A nanobody against a Bacillus cereus group 3-oxoacyl-ACP synthase

The site on this target poses a problem of mixed chemistry. Its helices and strands place greasy and aromatic side chains beside glutamates and an arginine, so a binder has to cover nonpolar surface without leaving buried polar groups unpaired. The target was a 3-oxoacyl-ACP synthase from the Bacillus cereus group, possibly just one domain of it, and the binder was a 120-residue nanobody. Every structure and binding outcome here came from prediction, and none from measurement.

Target sequence: MGINELIEEQTKIKRPILTPEEQEIIEKKIIDSYTSESEILLTYFEDGRLLTCYMTVVNMNSLKRSITCTDPYHNKIKINFKDIIHIQ

Starting nanobody: DVQLVESGGGLVQAGGSLGLSCAASGTIANTISMGWYRQAPGKQREMVATSGLLYSTHYADSAKGRFTISRDNAKNTVYLQMNSLKPEDTAVYYCNYKVYSRGSGETNYWGQGTQVTVSS

In silico complex, binder last:
Amino acid sequence: MGINELIEEQTKIKRPILTPEEQEIIEKKIIDSYTSESEILLTYFEDGRLLTCYMTVVNMNSLKRSITCTDPYHNKIKINFKDIIHIQ
Amino acid sequence: DVQLVESGGGLVQAGGSLGLSCAASGTIANTISMGWYRQAPGKQREMVATSGLLYSTHYADSAKGRFTISRDNAKNTVYLQMNSLKPEDTAVYYCNYKVYSRGSGETNYWGQGTQVTVSS
């Protein structure tokens, strides 16, 4: 294990815990992006870090509790709902 | 194209329990939210409990701790278990399915309602 791996582990955070009210706001914004085909600025948790990207929601899967988004370059990204932390 | 059939309403004494169910017929997409609303005479329809599309269950303050919403997505059925019933819970209970479509918005489906009467 190299020094870079130790530094990366020291800077990782735990998944933020959201209140039910925050979760409801996020769900409404996801649904609005899906139904209106509108772009949102989405912050999500991945591997101990928060990432913030412009995305458009193109699919929602209630059984898997996940969404599929596209970024401005048309890459598809699947994000579990629990990993979505904030939508501006 | 979607029809909702509610069942389980009736007359019950205060402190009793009652289970409501609502089954949807027709083709249902994976993008639905389900909920229960109620309307007492002379009052506005109010949310009782909702089961969100992606996440959480929400309850009106008057229902917390007494009512439980659950759903069976394979059967397109939503349930409301009501315990510790009070006369104030007397109302017509409606199920609601919200179907979300990309580019076209939200479509609401409502049941015809089932009467719940709680006697003292």
């Amino acid at each position: 294990m190299g020094i870079n791996e130790l530094i990366e582990e020291q800077t990782k955070i735990k998944r933020p815990i959201l209140t039910p009210e925050e979760q409801e706001i996020i769900e409404k914004k996801i649904i609005d992006s899906y139904t209106s085909e509108s772009e949102i600025l989405l912050t999500y948790f991945e591997d101990g870090r928060l990432l913030t990207c412009y995305m458009t929601v193109v699919n929602m899967n209630s059984l898997k509790r996940s969404i599929t988004c596209t970024d401005p370059y048309h890459n598809k990204i699947k994000i579990n709902f629990k990993d979505i932390i904030h939508i501006q | 194209d979607v029809q909702l059939v509610e069942s389980g309403g009736g007359l019950v004494q205060a402190g009793g329990s009652l289970g409501l169910s609502c089954a949807a017929s027709g083709t249902i997409a994976n993008t639905i939210s389900m909920g229960w609303y109620r309307q007492a005479p002379g009052k506005q329809r109010e949310m009782v409990a909702t089961s969100g599309l992606l996440y959480s269950t929400h309850y009106a303050d008057s229902a917390k701790g007494r009512f439980t919403i659950s759903r069976d997505n394979a059967k397109n059925t939503v349930y409301l278990q009501m315990n510790s019933l009070k006369p104030e819970d007397t109302a017509v209970y409606y199920c609601n399915y919200k179907v979300y479509s990309r580019g076209s918005g939200e479509t609401n489906y409502w049941g015809q309602g089932t009467q719940v009467t709680v006697s003292s």

Residues are numbered sequentially along each chain, not by an antibody scheme. In the starting model, the binder's CDR1 lay near target Met60 and Ser62, CDR2 reached from Glu27 to Arg65 and Phe81, and CDR3 met the helix end at Tyr34 and Thr35. A script chose the substitutions, all in the binder, and each variant was built on and compared with the best design so far.

The first variant was R102E+G105D, in CDR3. Binder Arg102 had lain against target Tyr34 and Val58 and formed a salt bridge with Glu37, while Gly105 only grazed Thr35. Computed binding went down. No reliable pose emerged, but putting acidic groups near Glu37 could plausibly have turned attraction into repulsion.

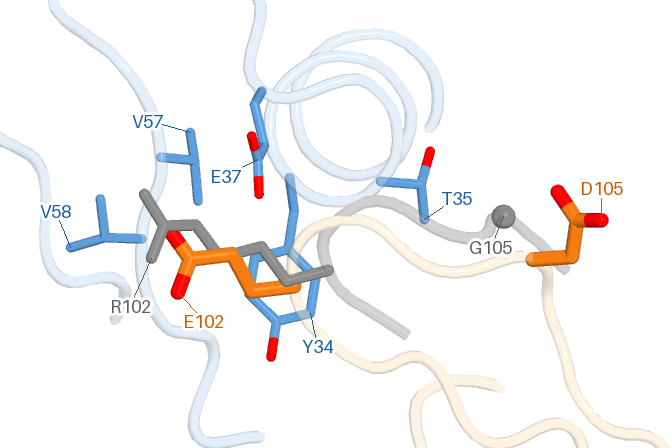
R102E+G105D near target Tyr34, Thr35, Glu37 and Val58, with old side chains gray, new ones orange and target residues blue. Each close-up shows one of several predicted models, with close polar atoms joined by dashes; the discussion ignores those that don't recur across predictions.

In T31S+S56R, binder Thr31 had rested on target Met60, and Ser56 had brushed Gln23 and Glu27. The pair was predicted to be tolerated, without a gain. Ser31 stayed on Met60 and hydrogen-bonded to its backbone, and Arg56 lay against target Gln23 and Glu24. The arginine formed no salt bridge, which may be why its charge brought no evident benefit.

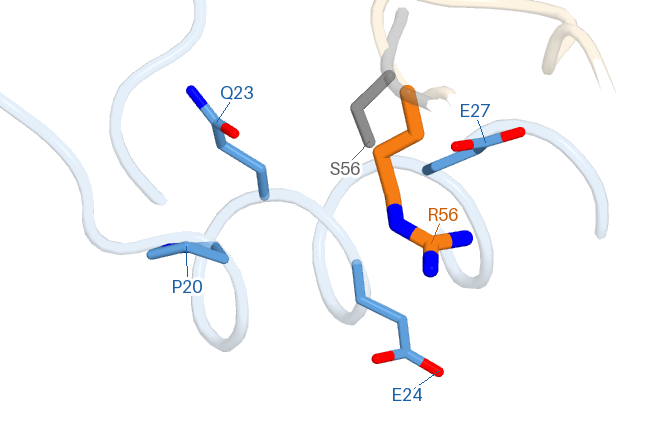
S56R beside target Gln23, Glu24 and Glu27.

R102T+S104R replaced the binder arginine paired with target Glu37 and a serine that skimmed Thr35. Predicted affinity hardly moved. The pose shifted, leaving Thr102 barely on target Tyr34 and Arg104 without a steady partner. Binder Leu53 traded its contacts with target Glu27 and Met60 for Ile30 and Phe81, so new nonpolar packing may have offset the lost salt bridge.

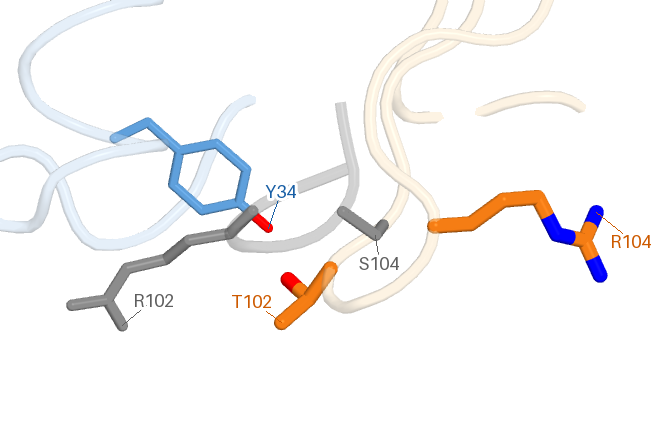
R102T+S104R near target Tyr34, with the old binder laid onto the new pose.

N30Y+L54W changed two loops. Binder Asn30 had made a backbone hydrogen bond to target Ser62, while Leu54 had touched Ile30 and Phe81 and bonded through its backbone to Arg65. The variant ranked worse. Trp54 spread across target Glu27, Ile30, Phe81 and Ile84, but Tyr30 only grazed Tyr34. Both backbone bonds disappeared, as did the one from binder Gly103 to target Thr35, suggesting that the added bulk disturbed the fit.

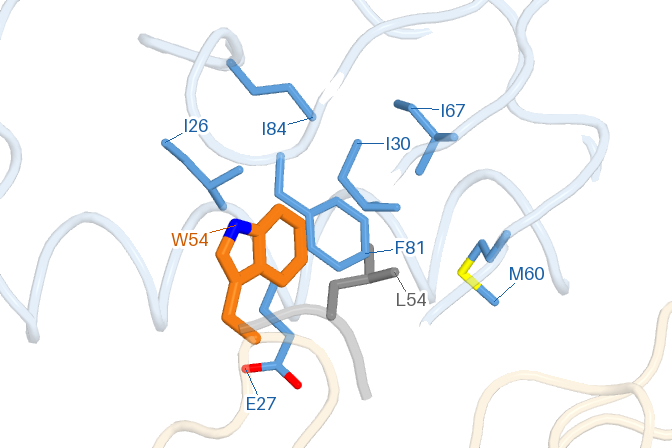
L54W among target Glu27, Ile30, Phe81 and Ile84.

Y55T+H58Y altered binder Tyr55, which had leaned on target Gln23, Arg65, Phe81 and Lys82, and His58, which had touched Glu24. The calculation disfavored it. With no trustworthy pose, the contacts could not explain the loss or assign it to either substitution.

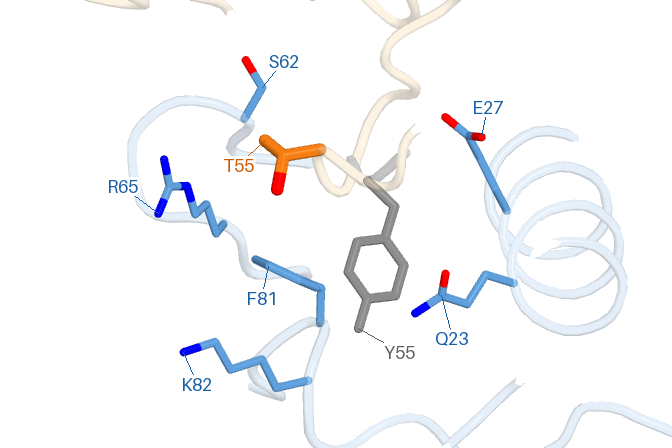
Y55T with target Gln23, Arg65, Phe81 and Lys82.

L53P acted on a CDR2 leucine that had touched target Met60 and Ser62 and made a backbone hydrogen bond to Glu27. Predicted affinity increased sharply, and this became the best design so far. Pro53 nestled against target Glu27 and Ile31, with its backbone bonded to Ser62. The backbones of binder residues 54 and 55 now bonded to Glu27. Proline restricts backbone rotation, so it probably held the loop in a shape that presented those groups to the carboxylate.

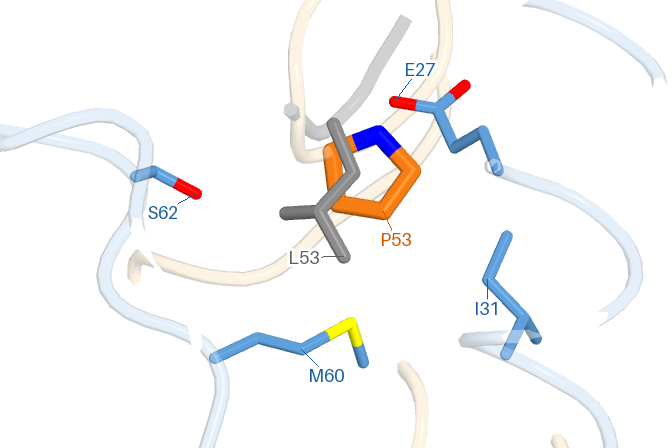
L53P among target Glu27, Ile31, Met60 and Ser62.

P53Q+S104Q exchanged that proline, seated on target Glu27 and Ile31, along with binder Ser104, whose backbone now paired with that of Thr35. Computed binding fell steeply. Gln104 kept the pairing, while Gln53 took up contacts with target Glu27 and Met60 much like the original leucine's. Backbone bonds from binder Leu54 to target Arg65 and from Tyr55 to Glu27 were lost, consistent with proline having organized the loop.

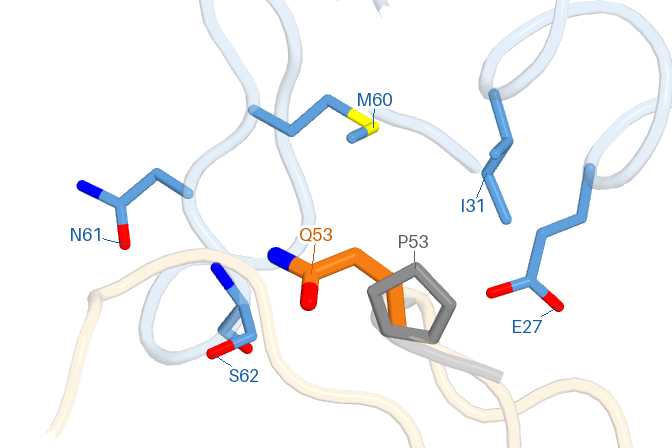
P53Q with target Glu27, Ile31, Met60 and Ser62.

Before Y55S+G103L, binder Tyr55 had lain on target Ser62 and Arg65 and hydrogen-bonded to Glu27 and Ser62, while Gly103 had paired backbones with Tyr34 and Thr35. The change was predicted to be damaging. Ser55 kept the Glu27 bond and Arg65 contact, but Leu103 found no steady partner. A leucine may not fit where glycine brought the backbones together, although the two substitutions were not separated.

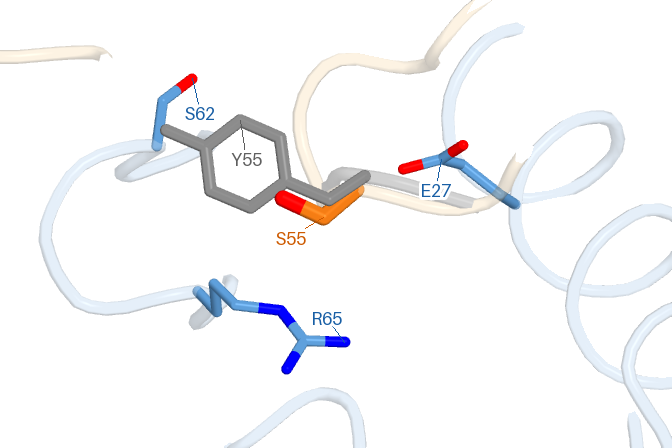
Y55S beside target Glu27, Ser62 and Arg65.

S33A+S104R involved binder Ser33, which scarcely reached target Ile31, and Ser104, bonded to the Thr35 backbone. The ranking stayed about the same. Ala33 made no lasting contact and Arg104 preserved the bond, as expected of an interaction that uses no side-chain atoms.

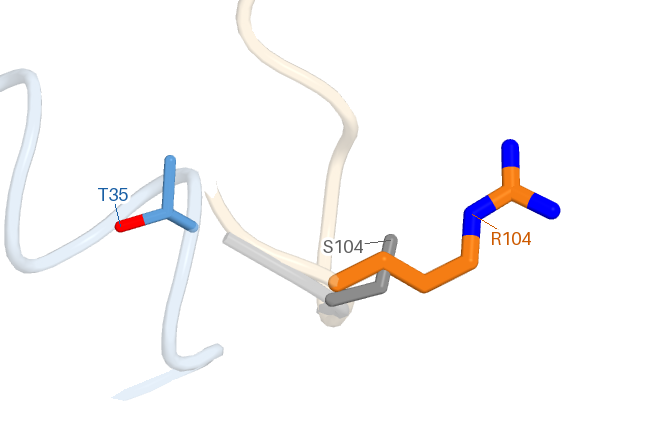
S104R next to target Thr35.

In G52S+L54H, binder Gly52 had just brushed target Glu27. Leu54 had packed against Glu27, Ile30, Arg65 and Phe81, with backbone bonds to Glu27 and Arg65. This variant ranked far worse. In a shifted pose, Ser52 pressed on Glu27, and His54 hydrogen-bonded to Glu27 and Ser62 but left Ile30. Binder Pro53 also lost target Ile31. The new polar contacts apparently did not repay the lost nonpolar ones, and either substitution could have displaced the loop.

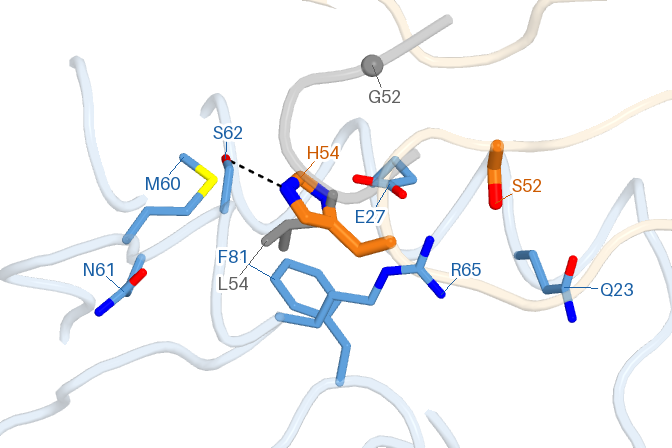
G52S+L54H with target Glu27, Ser62, Arg65 and Phe81.

R102L alone removed the binder arginine that lay along target Tyr34 and Val58 and paired with Glu37. Predicted affinity decreased greatly. Leu102 barely reached Glu37, the pose moved, and CDR1 lost contacts with target Met60 and Ser62. Arginine's reach and charge seem to have anchored this pose, although the earlier design with Leu53 had absorbed its loss in R102T+S104R by settling differently.

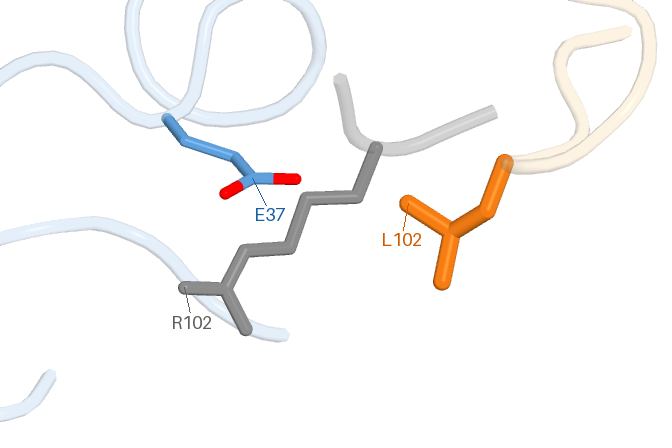
R102L near target Glu37, with the old binder laid onto the new pose.

Y55F+R102T took away the hydroxyl of binder Tyr55, which had bonded to the target Ser62 backbone, and the Arg102 salt bridge to Glu37. It was strongly disfavored by the calculation. The nanobody adopted a different pose, with Phe55 reaching target Ile67 and Phe81 and Thr102 making no steady contact. Given the R102L result, losing the arginine was a likely contributor.

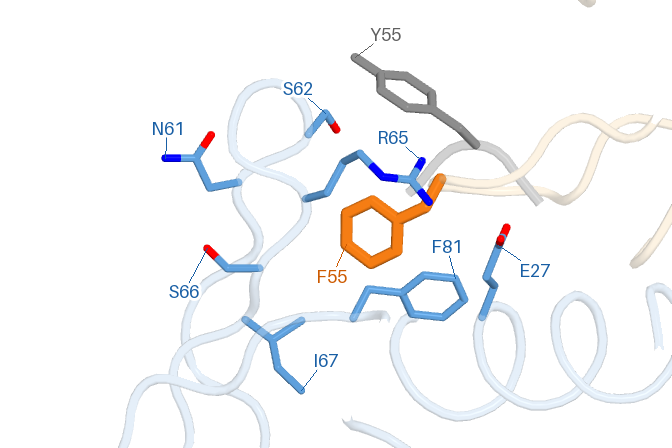
Y55F among target Glu27, Arg65, Ile67 and Phe81.

L54Y replaced the binder leucine lodged among target Glu27, Ile30, Arg65 and Phe81. Computed binding was essentially unchanged. Tyr54 kept the backbone bonds, extended to target Met60, Ser66 and Ile67, and hydrogen-bonded to the Asn61 and Ser66 backbones. It gave up Ile30, however, and binder Ser56 came off target Glu27, so gains and losses may have canceled.

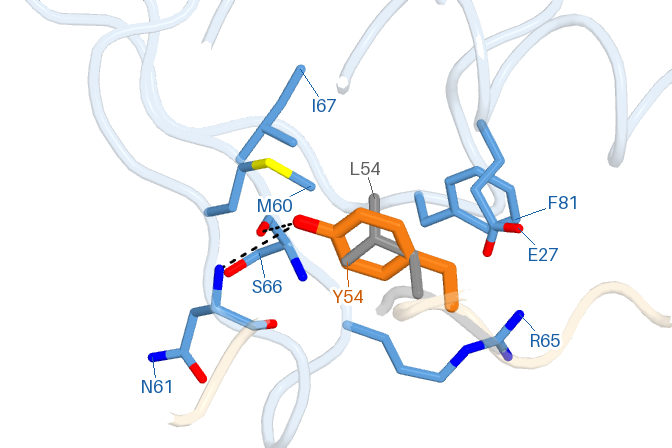
L54Y with target Met60, Asn61, Ser66, Ile67 and Phe81.

S104T added a methyl group to the binder residue paired with the target Thr35 backbone. It was predicted to be tolerated, with no advantage. Thr104 made the same bond, again suggesting that this side chain mattered little.

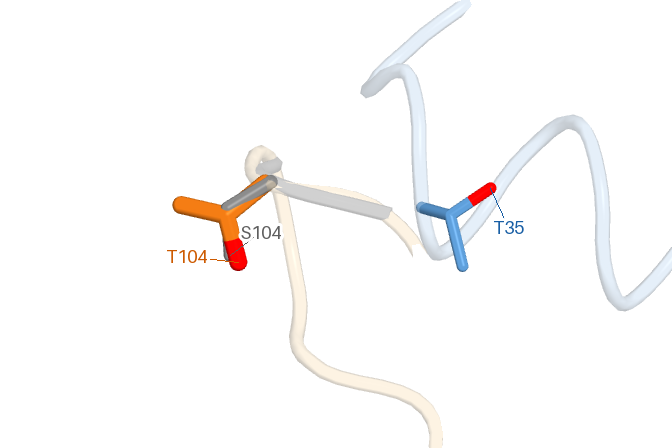
S104T next to target Thr35.

A29L+Y55G changed binder Ala29, which had no steady contact, and Tyr55, which had touched target Ser62 and Arg65 and bonded to Glu27 and Ser62. The pair was predicted to be advantageous and was carried forward. Leu29 also stayed clear of the target, and Gly55 kept only the backbone bond to Glu27. Binder Leu54 gained target Met60 and Ile67 while losing its Arg65 bond. Glycine may have let the turn settle more closely, though an indirect effect of Leu29 could not be excluded.

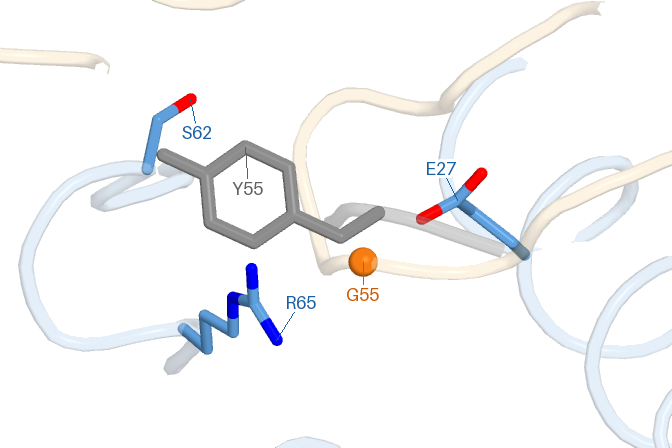
Y55G beside target Glu27, Ser62 and Arg65.

In T31G+S56V, binder Thr31 had rested on target Tyr34 and Met60, and Ser56 had touched Glu24 and bonded to Glu27 through both side chain and backbone. Computed binding went up, making this the best design so far. The Gly31 backbone bonded to target Ser62. Val56 kept the backbone bond to Glu27 and added packing on Gln23 and Phe81, while binder Leu54 regained its bond to target Arg65. A closer CDR1 approach, better nonpolar coverage or both could account for the gain.

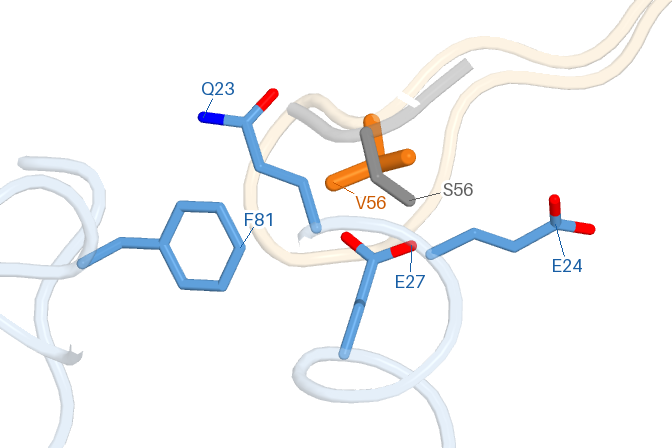
S56V among target Gln23, Glu24, Glu27 and Phe81.

H58T shortened a binder residue that had touched and hydrogen-bonded to target Glu24. The calculation showed no real preference. Thr58 made both interactions, so a hydroxyl could apparently stand in for the imidazole.

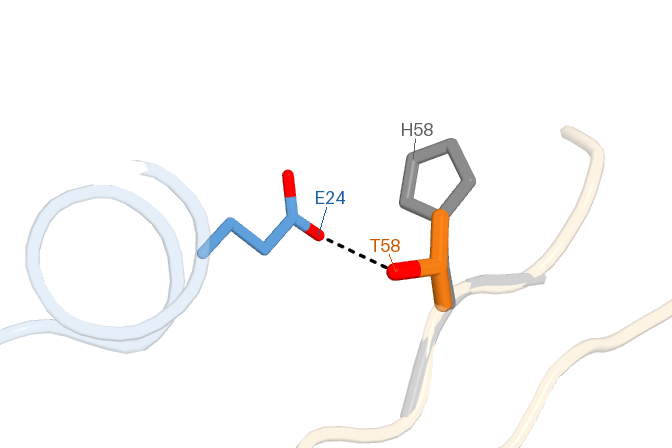
H58T facing target Glu24.

N30T replaced the binder asparagine that lay on target Asn61 and bonded to the Ser62 backbone. It ranked about level. Thr30 only skimmed target Met60 and Ser62, implying that the asparagine's contacts contributed little.

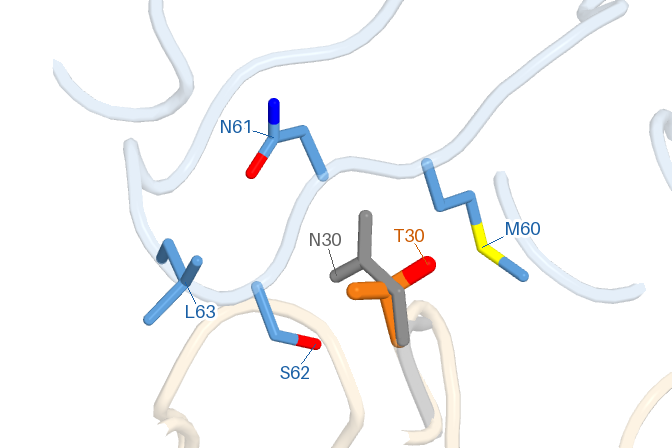
N30T near target Met60, Asn61 and Ser62.

N30Q lengthened the same binder side chain, with its contacts to target Asn61 and Ser62. Predicted affinity held steady. Gln30 retained the Ser62 bond without the Asn61 packing, further suggesting a permissive position.

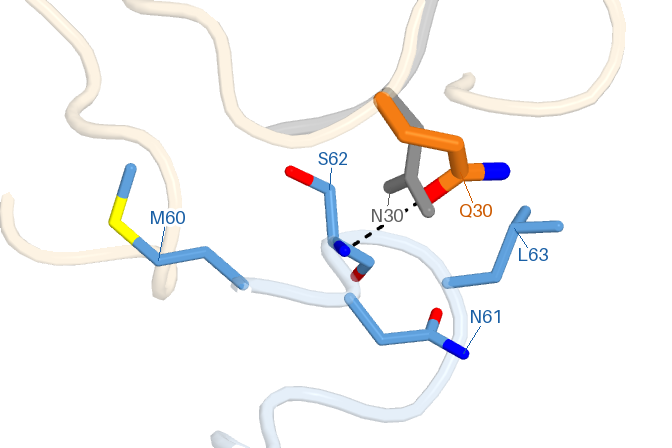
N30Q near target Met60, Asn61 and Ser62.

The best design overall carried A29L+T31G+L53P+Y55G+S56V. It ranked far better than the start, and its interface was predicted with confidence.

Final nanobody: DVQLVESGGGLVQAGGSLGLSCAASGTILNGISMGWYRQAPGKQREMVATSGPLGVTHYADSAKGRFTISRDNAKNTVYLQMNSLKPEDTAVYYCNYKVYSRGSGETNYWGQGTQVTVSS

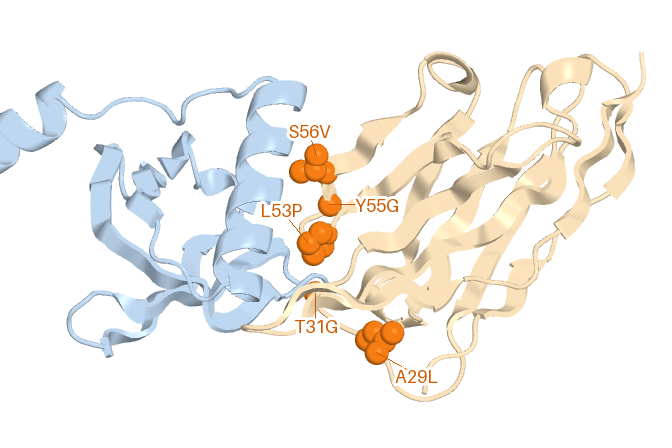
The final complex, with the target pale blue, the binder pale orange and side chains that differ from the start as orange spheres.

For this target, the predictions favored a compact CDR2 whose backbone at positions 54 to 56 hydrogen-bonded to target Glu27. Proline at binder position 53, against target Ile31 and Met60, gave the clearest gain. Position 54 suited leucine, or equally tyrosine, in the patch around target Ile67 and Phe81. Glycines at binder positions 31 and 55 and valine at 56 were also favored, though each arrived in a pair. In CDR3, the favored arrangement had Tyr100 on target Ile31, Tyr34, Thr35 and Met60, Arg102 paired with Glu37, and Gly103 and Ser104 bonded to the backbone at the helix end.

The predictions argued against giving up binder Pro53 or, once it was present, Arg102. Variants with acidic residues at 102 and 105, leucine at 103, or histidine or tryptophan at 54 also ranked worse, although no single substitution was isolated in them. Binder positions 30, 58 and 104 accepted modest polar replacements. Extra contacts alone did not raise predicted affinity, and the favored designs combined nonpolar packing with backbone hydrogen bonds at both ends of the site.